Scientist: The target is interferon lambda-3-like from bats (Chiroptera), with this sequence: MPNSPQTFCLSRAEARITSQTQSGRLRPQILEESLLLKNWSCSSRPFPRTRDLKQLQVWERPVALEAELALTLKVLETMANSTLGDILDQPLSMLRHIHARLQACVPAQPTAGPRSQGHLRHWLHRIQEAEKKESQACLEASVTFNLFRLLTLDLKCVASGDLCV

The starting minibinder is: MSKFNLSSVLVNIYMLMLKLFIKKGGLSKVDAVRKVISFIGDSDIKKQFLKAAKEFFGEDGKEVEKVIKEN

Predicted starting complex, target first:
């Protein structure tokens, strides 16, 4: 039951990306929030923290990650339409692959759960508000620096299912 | 067996960070390179990033060569 394909959205290939990234090829780094506020005009931290992901039910976490990745892809694709396109080709190809896998697991509309909908609703609302109210410069910087956390901590948490606590 | 070149993906993400630090982050080219390499734990990825940064700067890449020798 916990090992059925319907219980886990991400394959061993996606879990391998997380493992290889964490084995010393990419360090998770905490970008100081003050740099986002000062240098890129962010009004607040655009993305929820990984600890907020852990507060979701295991079946809600792919929905949360899909939303995080969707904003990431939207902003990166806009950047790629400029002179940055060739730098972004392979990163975008990888992120689109992960996103497609998540979409296959996420229902067309999340069904209501008892209490867990509140935490998921806050996660989704935070991302929606960041997209609406933050400047393009802020979104570009926030998405870029959030990539390290997304590819290490967040992806690992979703791929680990019940083991992510 | 991944269809993605993970090393190339990581180097390109670091190059994107470099461009953001220079363009709107207010750092000099050398300071931006030093900032980005402080995030890199893998020596092979660091070398690949420094090579890409040198090529990106072109004639100004001599300053990056000094950082390469330090690392």
């Amino acid at each position: 039951m916990p090992n059925s394909p319907q219980t886990f959205c991400l394959s061993r290939a996606e879990a391998r990306i997380t493992s290889q990234t964490q084995s010393g090829r990419l360090r998770p780094q905490i970008l100081e929030e003050s740099l986002l506020l000062k240098n890129w005009s962010c009004s607040s931290r655009p993305f929820p923290r990984t600890r907020d992901l852990k507060q979701l039910q295991v079946w809600e976490r792919p929905v949360a990650l899909e939303a995080e990745l969707a904003l990431t892809l939207k902003v990166l694709e806009t950047m790629a339409n400029s002179t940055l396109g060739d730098i972004l080709d392979q990163p975008l190809s990888m992120l689109r692959h992960i996103h497609a896998r998540l979409q296959a697991c996420v229902p067309a509309q999340p069904t209501a759960g008892p209490r867990s909908q509140g935490h998921l609703r806050h996660w989704l609302h935070r991302i929606q508000e960041a997209e609406k109210k933050e400047s393009q410069a802020c979104l570009e910087a926030s998405v870029t620096f959030n990539l390290f956390r997304l590819l290490t901590l967040d992806l690992k948490c979703v791929a680990s299912g019940d083991l992510c606590v | 067996m991944s269809k993605f070149n993970l090393s190339s993906v990581l180097v390109n993400i670091y190059m994107l960070m470099l461009k953001l630090f220079i363009k709107k982050g207010g750092l000099s080219k050398v300071d931006a390179v030093r900032k980005v390499i402080s995030f890199i734990g893998d020596s092979d990825i660091k070398k690949q990033f420094l090579k890409a940064a040198k090529e990106f700067f072109g004639e100004d890449g001599k300053e990056v060569e000094k950082v390469i020798k330090e690392n």

Colleague: The structures are computed, and every effect on binding comes from a calculated interface score rather than an experiment.

Scientist: The first trial makes binder mutations L10→I and F39→L. The old residues rest on target L26 and Q29, respectively. What happens?

Colleague: Predicted binding is stronger, so this becomes the parent, the design that new trials build on and are compared with. I10 keeps target L26 and adds F148, while L39 only grazes the target. The added nonpolar contact may help, though neither mutation is tested alone.

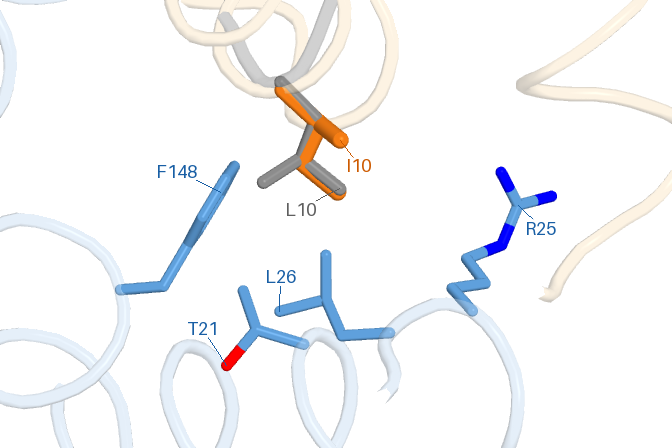
L10→I near target L26 and F148, with the old side chain gray, the new one orange and target residues blue. Throughout, dashed lines are the polar contacts of just the one model drawn; the description keeps to bonds found in a majority of the models.

Scientist: Next come L16→I, K24→Y, G25→Q and D44→E. L16 touches target M79, L84 and T144. K24 lies on target W40 and forms a salt bridge with E140, G25 skims W40, and D44 has no steady partner.

Colleague: The modelled interaction gets stronger, and all four pass into the new parent. I16 meets target I87, L88 and T144. Y24 covers target W40 and A137 and hydrogen-bonds to E140, while Q25 rests on W40 and bonds to the N39 backbone. E44 brushes target R25. Pairing surface coverage with hydrogen bonds around W40 plausibly helps, but the credit belongs to the group.

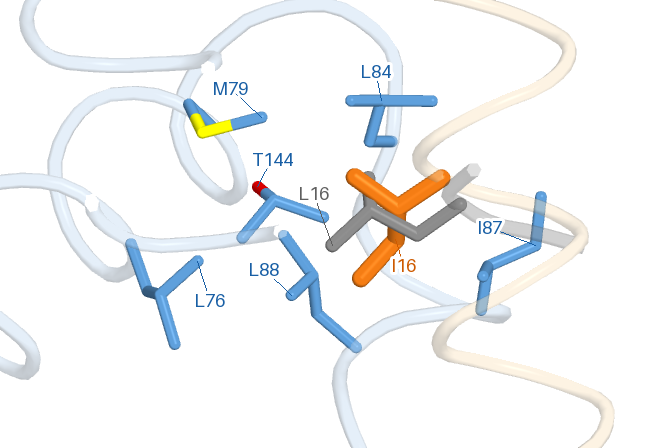
L16→I among target M79, L84, I87, L88 and T144.

Scientist: What about L20→E, Q25→L, D42→S and I45→P? L20 nestles against target W40, M79, E140 and T144, Q25 holds N39 and W40, D42 touches R25, and I45 touches L26.

Colleague: That is inferior by the score, so the parent stays. The binder shifts, L25 hardly reaches target W40, and the other three new residues have no steady contact. A carboxylate probably suits the largely greasy pocket beside target E140 poorly, and proline may also disturb the binder's third helix.

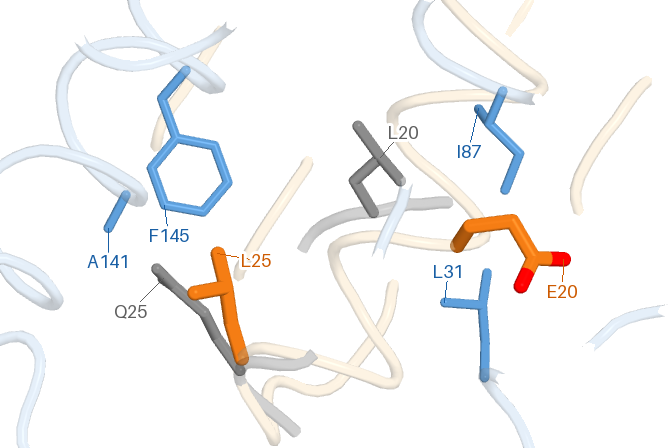
L20→E and Q25→L with target L31, I87, A141 and F145, the old binder overlaid on the new pose.

Scientist: Now F4→N, I16→T, M17→K and S43→E. F4 lies on target S93, M94 and H97, I16 on I87, L88 and T144, and M17 on T144, F145 and F148. S43 has no regular partner.

Colleague: Predicted binding is about the same, and the parent is kept. N4 and E43 make no lasting contact, T16 loses target I87, and K17 loses F148. Binder S8 and L39 gain hydrogen bonds to target Q90 and Q29, which might compensate.

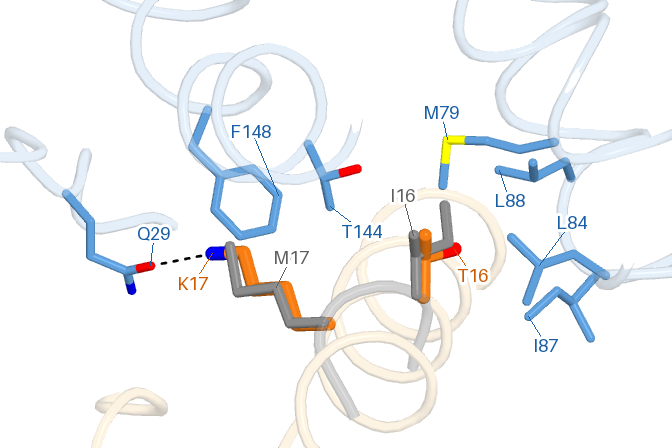
I16→T and M17→K near target I87, L88, T144 and F148.

Scientist: And M1→L with M17→A? M1 grazes target R16, and M17 spans T144, F145 and F148.

Colleague: The score hardly moves, so neither is adopted. A17 retains only target F145, while L1 reaches A13, E14 and H97. Either methionine's reach is dispensable or the new terminal contacts offset its loss.

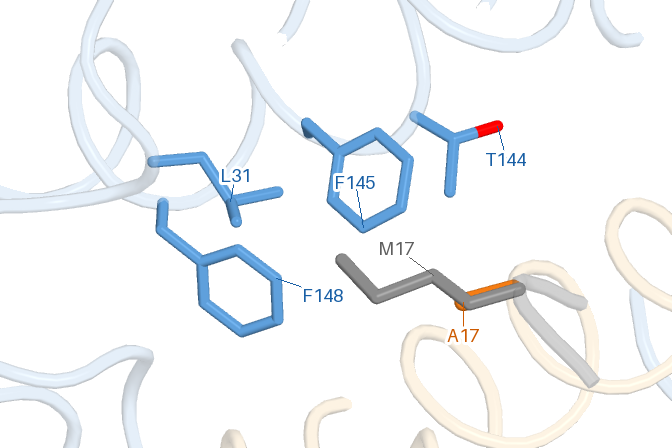
M17→A beside target T144, F145 and F148.

Scientist: Suppose F4→N comes with S7→E. F4 covers target S93, M94 and H97, and S7 just reaches L26.

Colleague: The pair is level with the parent and is dropped. N4 lets go of the target, and E7 still only skims L26. The phenylalanine, on a terminal loop, seems to contribute less than its contacts suggest.

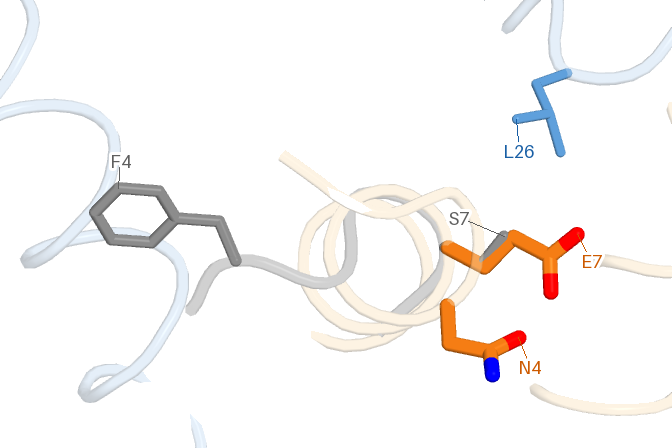
F4→N and S7→E with target L26, the old binder overlaid on the new pose.

Scientist: Another trial joins F4→N, at that same patch, to K19→H. The lysine leans on target L84.

Colleague: Again the modelled interaction is essentially unchanged, and the parent stands. N4 has no steady partner, and H19 keeps target L84. A histidine ring can presumably replace lysine's carbon chain there.

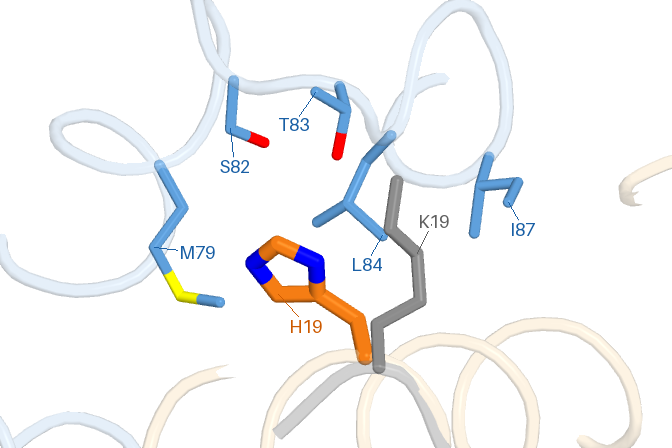
K19→H near target T83, L84 and I87.

Scientist: How do K3→P and S7→E fare? K3 has no stable contact, and S7 brushes target L26.

Colleague: They make no real difference to predicted binding and are left out. P3 stays free, while E7 now rests on target L26 and forms a salt bridge with R25. That bridge is absent from the earlier E7 model, so it may be too fleeting to count.

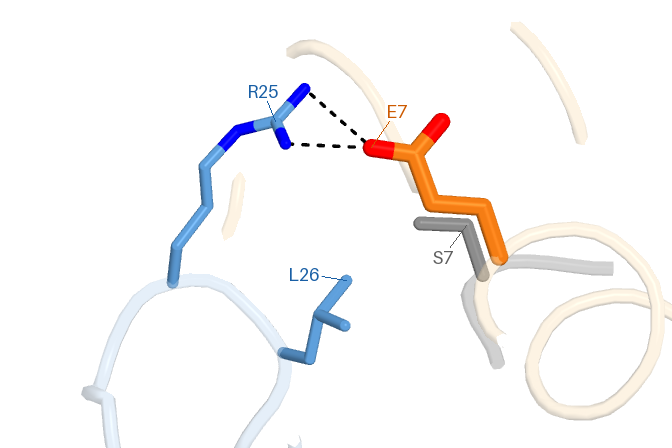
S7→E beside target R25 and L26.

Scientist: Take V9→I, I16→D, L39→I and E44→D. V9 sits on target Q90, P91 and M94, and I16 on I87, L88 and T144. L39 and E44 graze target Q29 and R25, respectively.

Colleague: These are predicted to destabilize the complex, so we keep the parent. I9 keeps the same partners, I39 stays marginal, and D44 gains a salt bridge to target R25. D16 hydrogen-bonds to target T144 but puts a charge against L88. Burying that charge is the likeliest cost, since neutral threonine was tolerated there.

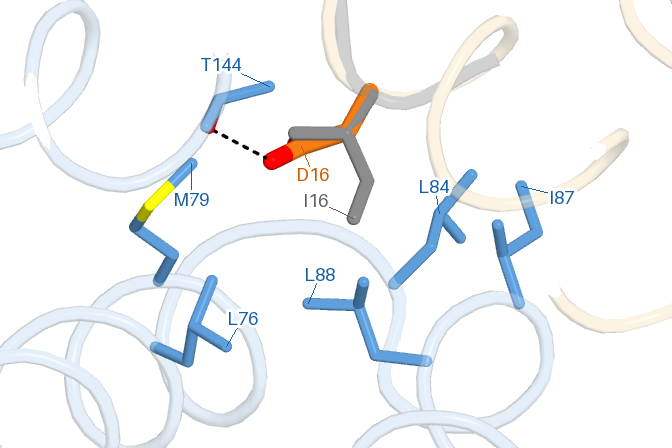
I16→D among target L84, I87, L88 and T144.

Scientist: What if F4→N accompanies I13→L? F4 has its S93, M94 and H97 patch on the target, and I13 touches L147 and F148.

Colleague: It is a tie by the score, with nothing carried forward. N4 again disengages, while L13 keeps both partners and adds target P91. This hydrophobic site appears to accept either isomer.

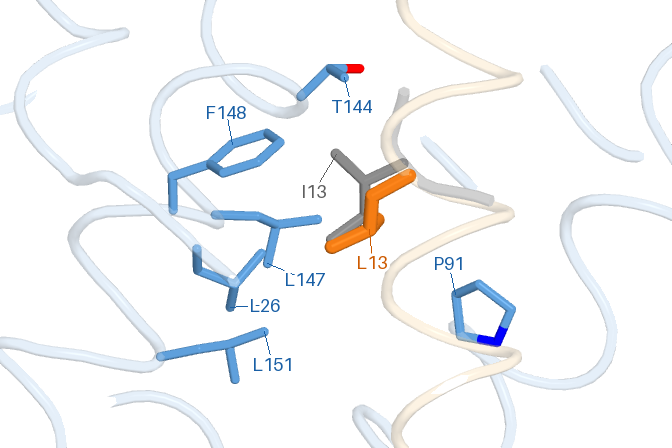
I13→L near target P91, L147 and F148.

Scientist: Then K3→P with F4→N, changing the unengaged lysine and the ring on target S93, M94 and H97?

Colleague: Predicted binding holds steady, as does the parent. N4 makes no firm contact, and P3 picks up target I17 as binder L6 loses it. This end of the binder looks permissive.

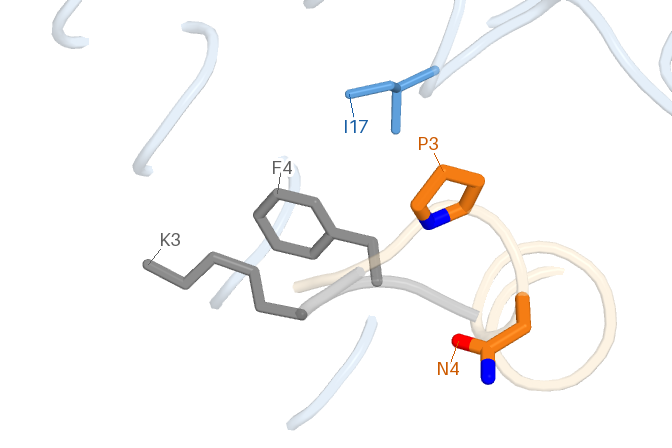
F4→N and K3→P with target I17, the old binder overlaid on the new pose.

Scientist: Consider Y24→E and Q25→M. Y24 covers target W40 and A137 and bonds to E140, while Q25 touches W40 and bonds to the N39 backbone.

Colleague: The modelled interaction gets weaker, and both are discarded. M25 touches target N39 and W40 without the hydrogen bond. E24 keeps target W40 but brings a negative charge close to E140, so repulsion probably replaces a favorable bond.

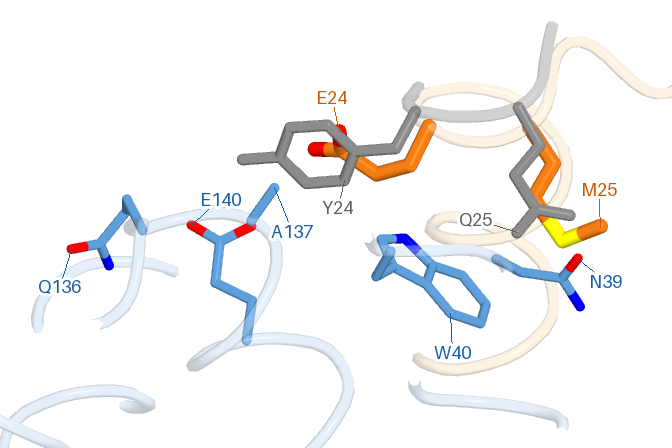
Y24→E and Q25→M near target N39, W40, A137 and E140.

Scientist: Next are N12→W, M17→F, Y24→H and Q25→S. N12 touches target I87 and P91 and bonds to the I87 backbone. M17 spans target T144, F145 and F148, while Y24 and Q25 flank W40, bonding to E140 and N39.

Colleague: Predicted binding is far weaker, so the parent remains. W12 lies on target I87, Q90 and P91 without the bond, and binder V9 loses Q90 and P91. F17 adds target L36, H24 still bonds to E140, and S25 loses contact. Two bulky rings may crowd the helix off its seat, but no single mutation can be blamed.

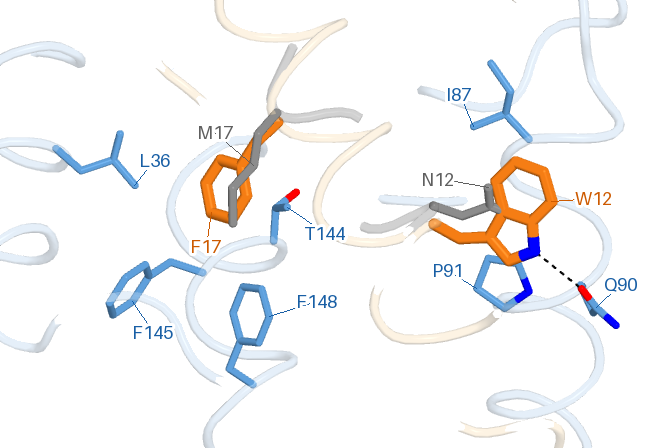
M17→F and N12→W with target L36, I87, P91, F145 and F148.

Scientist: And N12→K, L20→D, L39→M and F56→Y? N12 and F56 both touch target I87, L20 fills the pocket by W40 and M79, and L39 skims Q29.

Colleague: This is far inferior by the score and is set aside. The model cannot place the binder reliably, so there are no new contacts to read. I suspect the acid at position 20, given the earlier glutamate trial, though K12 or the others could contribute.

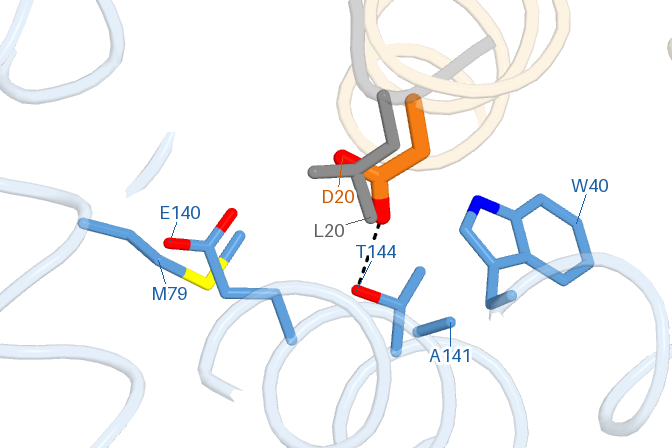
L20→D with target W40, M79, E140 and T144.

Scientist: Now Q25→M returns with L39→S. Q25 holds target N39 and W40, and L39 lightly touches Q29.

Colleague: The complex is predicted to be about as stable, and the parent is retained. M25 rests on target N39 and W40, and S39 hydrogen-bonds to Q29. Methionine's acceptance here points to Y24→E as the main cost when those two were paired.

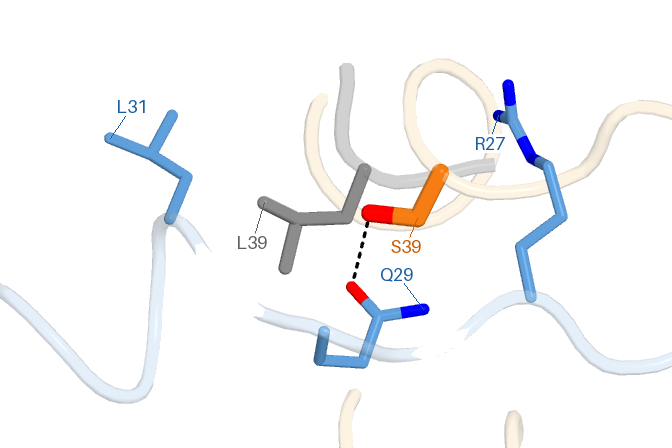
L39→S near target R27, Q29 and L31.

Scientist: What of N12→Y and L39→M? N12 has its bond to the target I87 backbone and contact with P91, and L39 grazes Q29.

Colleague: Predicted binding is comparable, so neither is kept. Y12 trades the bond for contact across target I87, Q90 and P91, and M39 forms a backbone hydrogen bond with Q29. Losing asparagine's bond therefore seems insufficient to explain the two large drops.

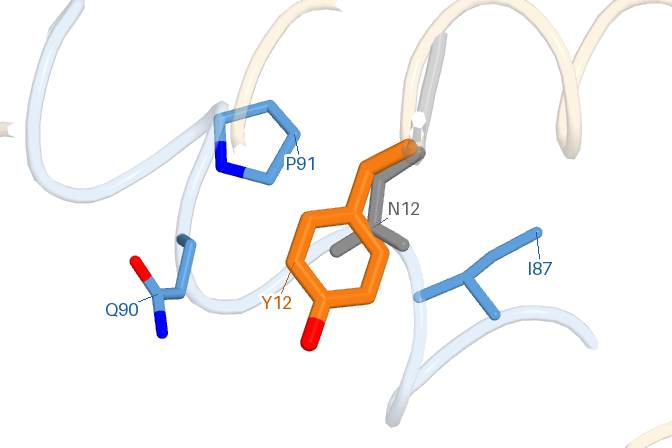
N12→Y beside target I87, Q90 and P91.

Scientist: How about I10→Y and F56→W? I10 touches target F148, and F56 touches I87.

Colleague: The score cannot separate this from the parent, which stays. Both rings keep those partners, and Y10 adds a hydrogen bond to target T21. There seems to be room for larger side chains, with little reward.

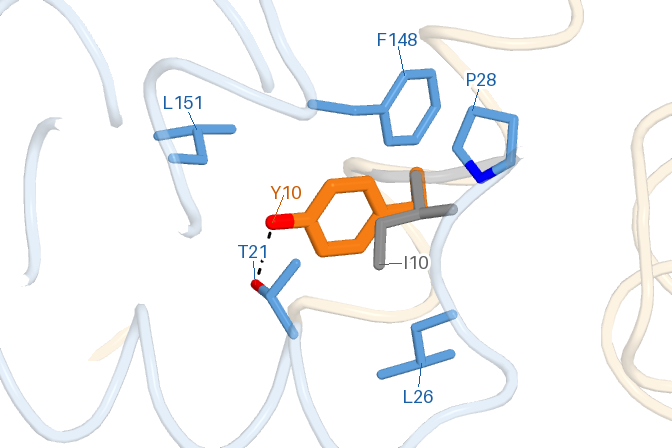
I10→Y near target T21, L26 and F148.

Scientist: Then M1→Y, L39→W, I40→L and D42→I. M1 grazes target R16, L39 and I40 graze Q29, and D42 rests on R25.

Colleague: The modelled interaction is much the same, and none is adopted. W39 reaches target P28, E32 and F145, while the other three have no steady contact. Gains and losses may cancel, or these edges may matter little.

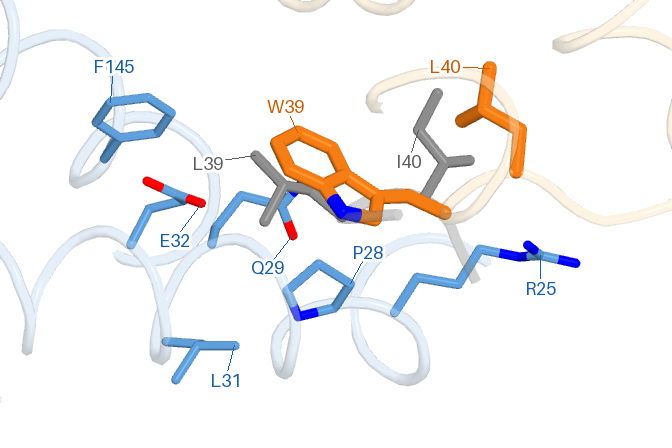
L39→W and I40→L with target P28, Q29, E32 and F145.

Scientist: Which design is best overall?

Colleague: The parent from the second trial, with stronger predicted binding than the start and a confidently modelled interface. It carries L10→I, L16→I, K24→Y, G25→Q, F39→L and D44→E: MSKFNLSSVIVNIYMIMLKLFIKYQGLSKVDAVRKVISLIGDSEIKKQFLKAAKEFFGEDGKEVEKVIKEN

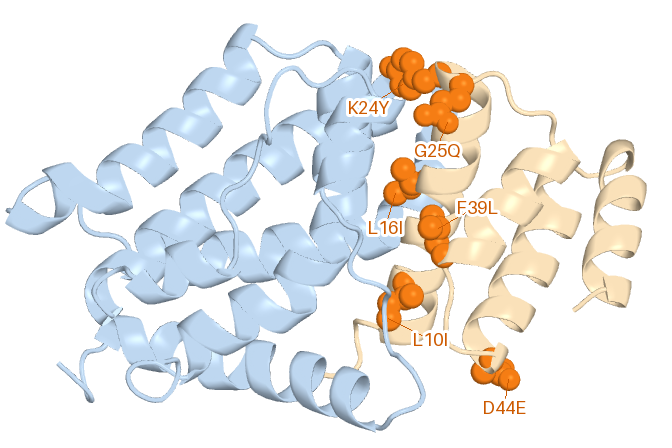
The final complex, with the target pale blue, the binder pale orange and side chains that differ from the start as orange spheres.

Scientist: So what does this target want from a binder?

Colleague: The predictions favor a first helix with a hydrophobic face: binder V9 on target P91 and M94, I10 and I13 on F148, I16 on I87 and L88, and L20 between W40, M79 and T144. At the helix's end, they favor tyrosine at 24, covering target W40 and bonding to E140, with a long neutral side chain such as glutamine at 25. Binder positions 1, 3, 4, 7 and 39 look flexible, and 17 tolerates alanine or lysine.

They disfavor acids at binder positions 16, 20 and 24, and the combination of W12, F17, H24 and S25, although these lessons all come from grouped mutations. An extra salt bridge or ring at the rim brings no dependable predicted gain, so the priority is to keep the core nonpolar and negative charge away from target E140.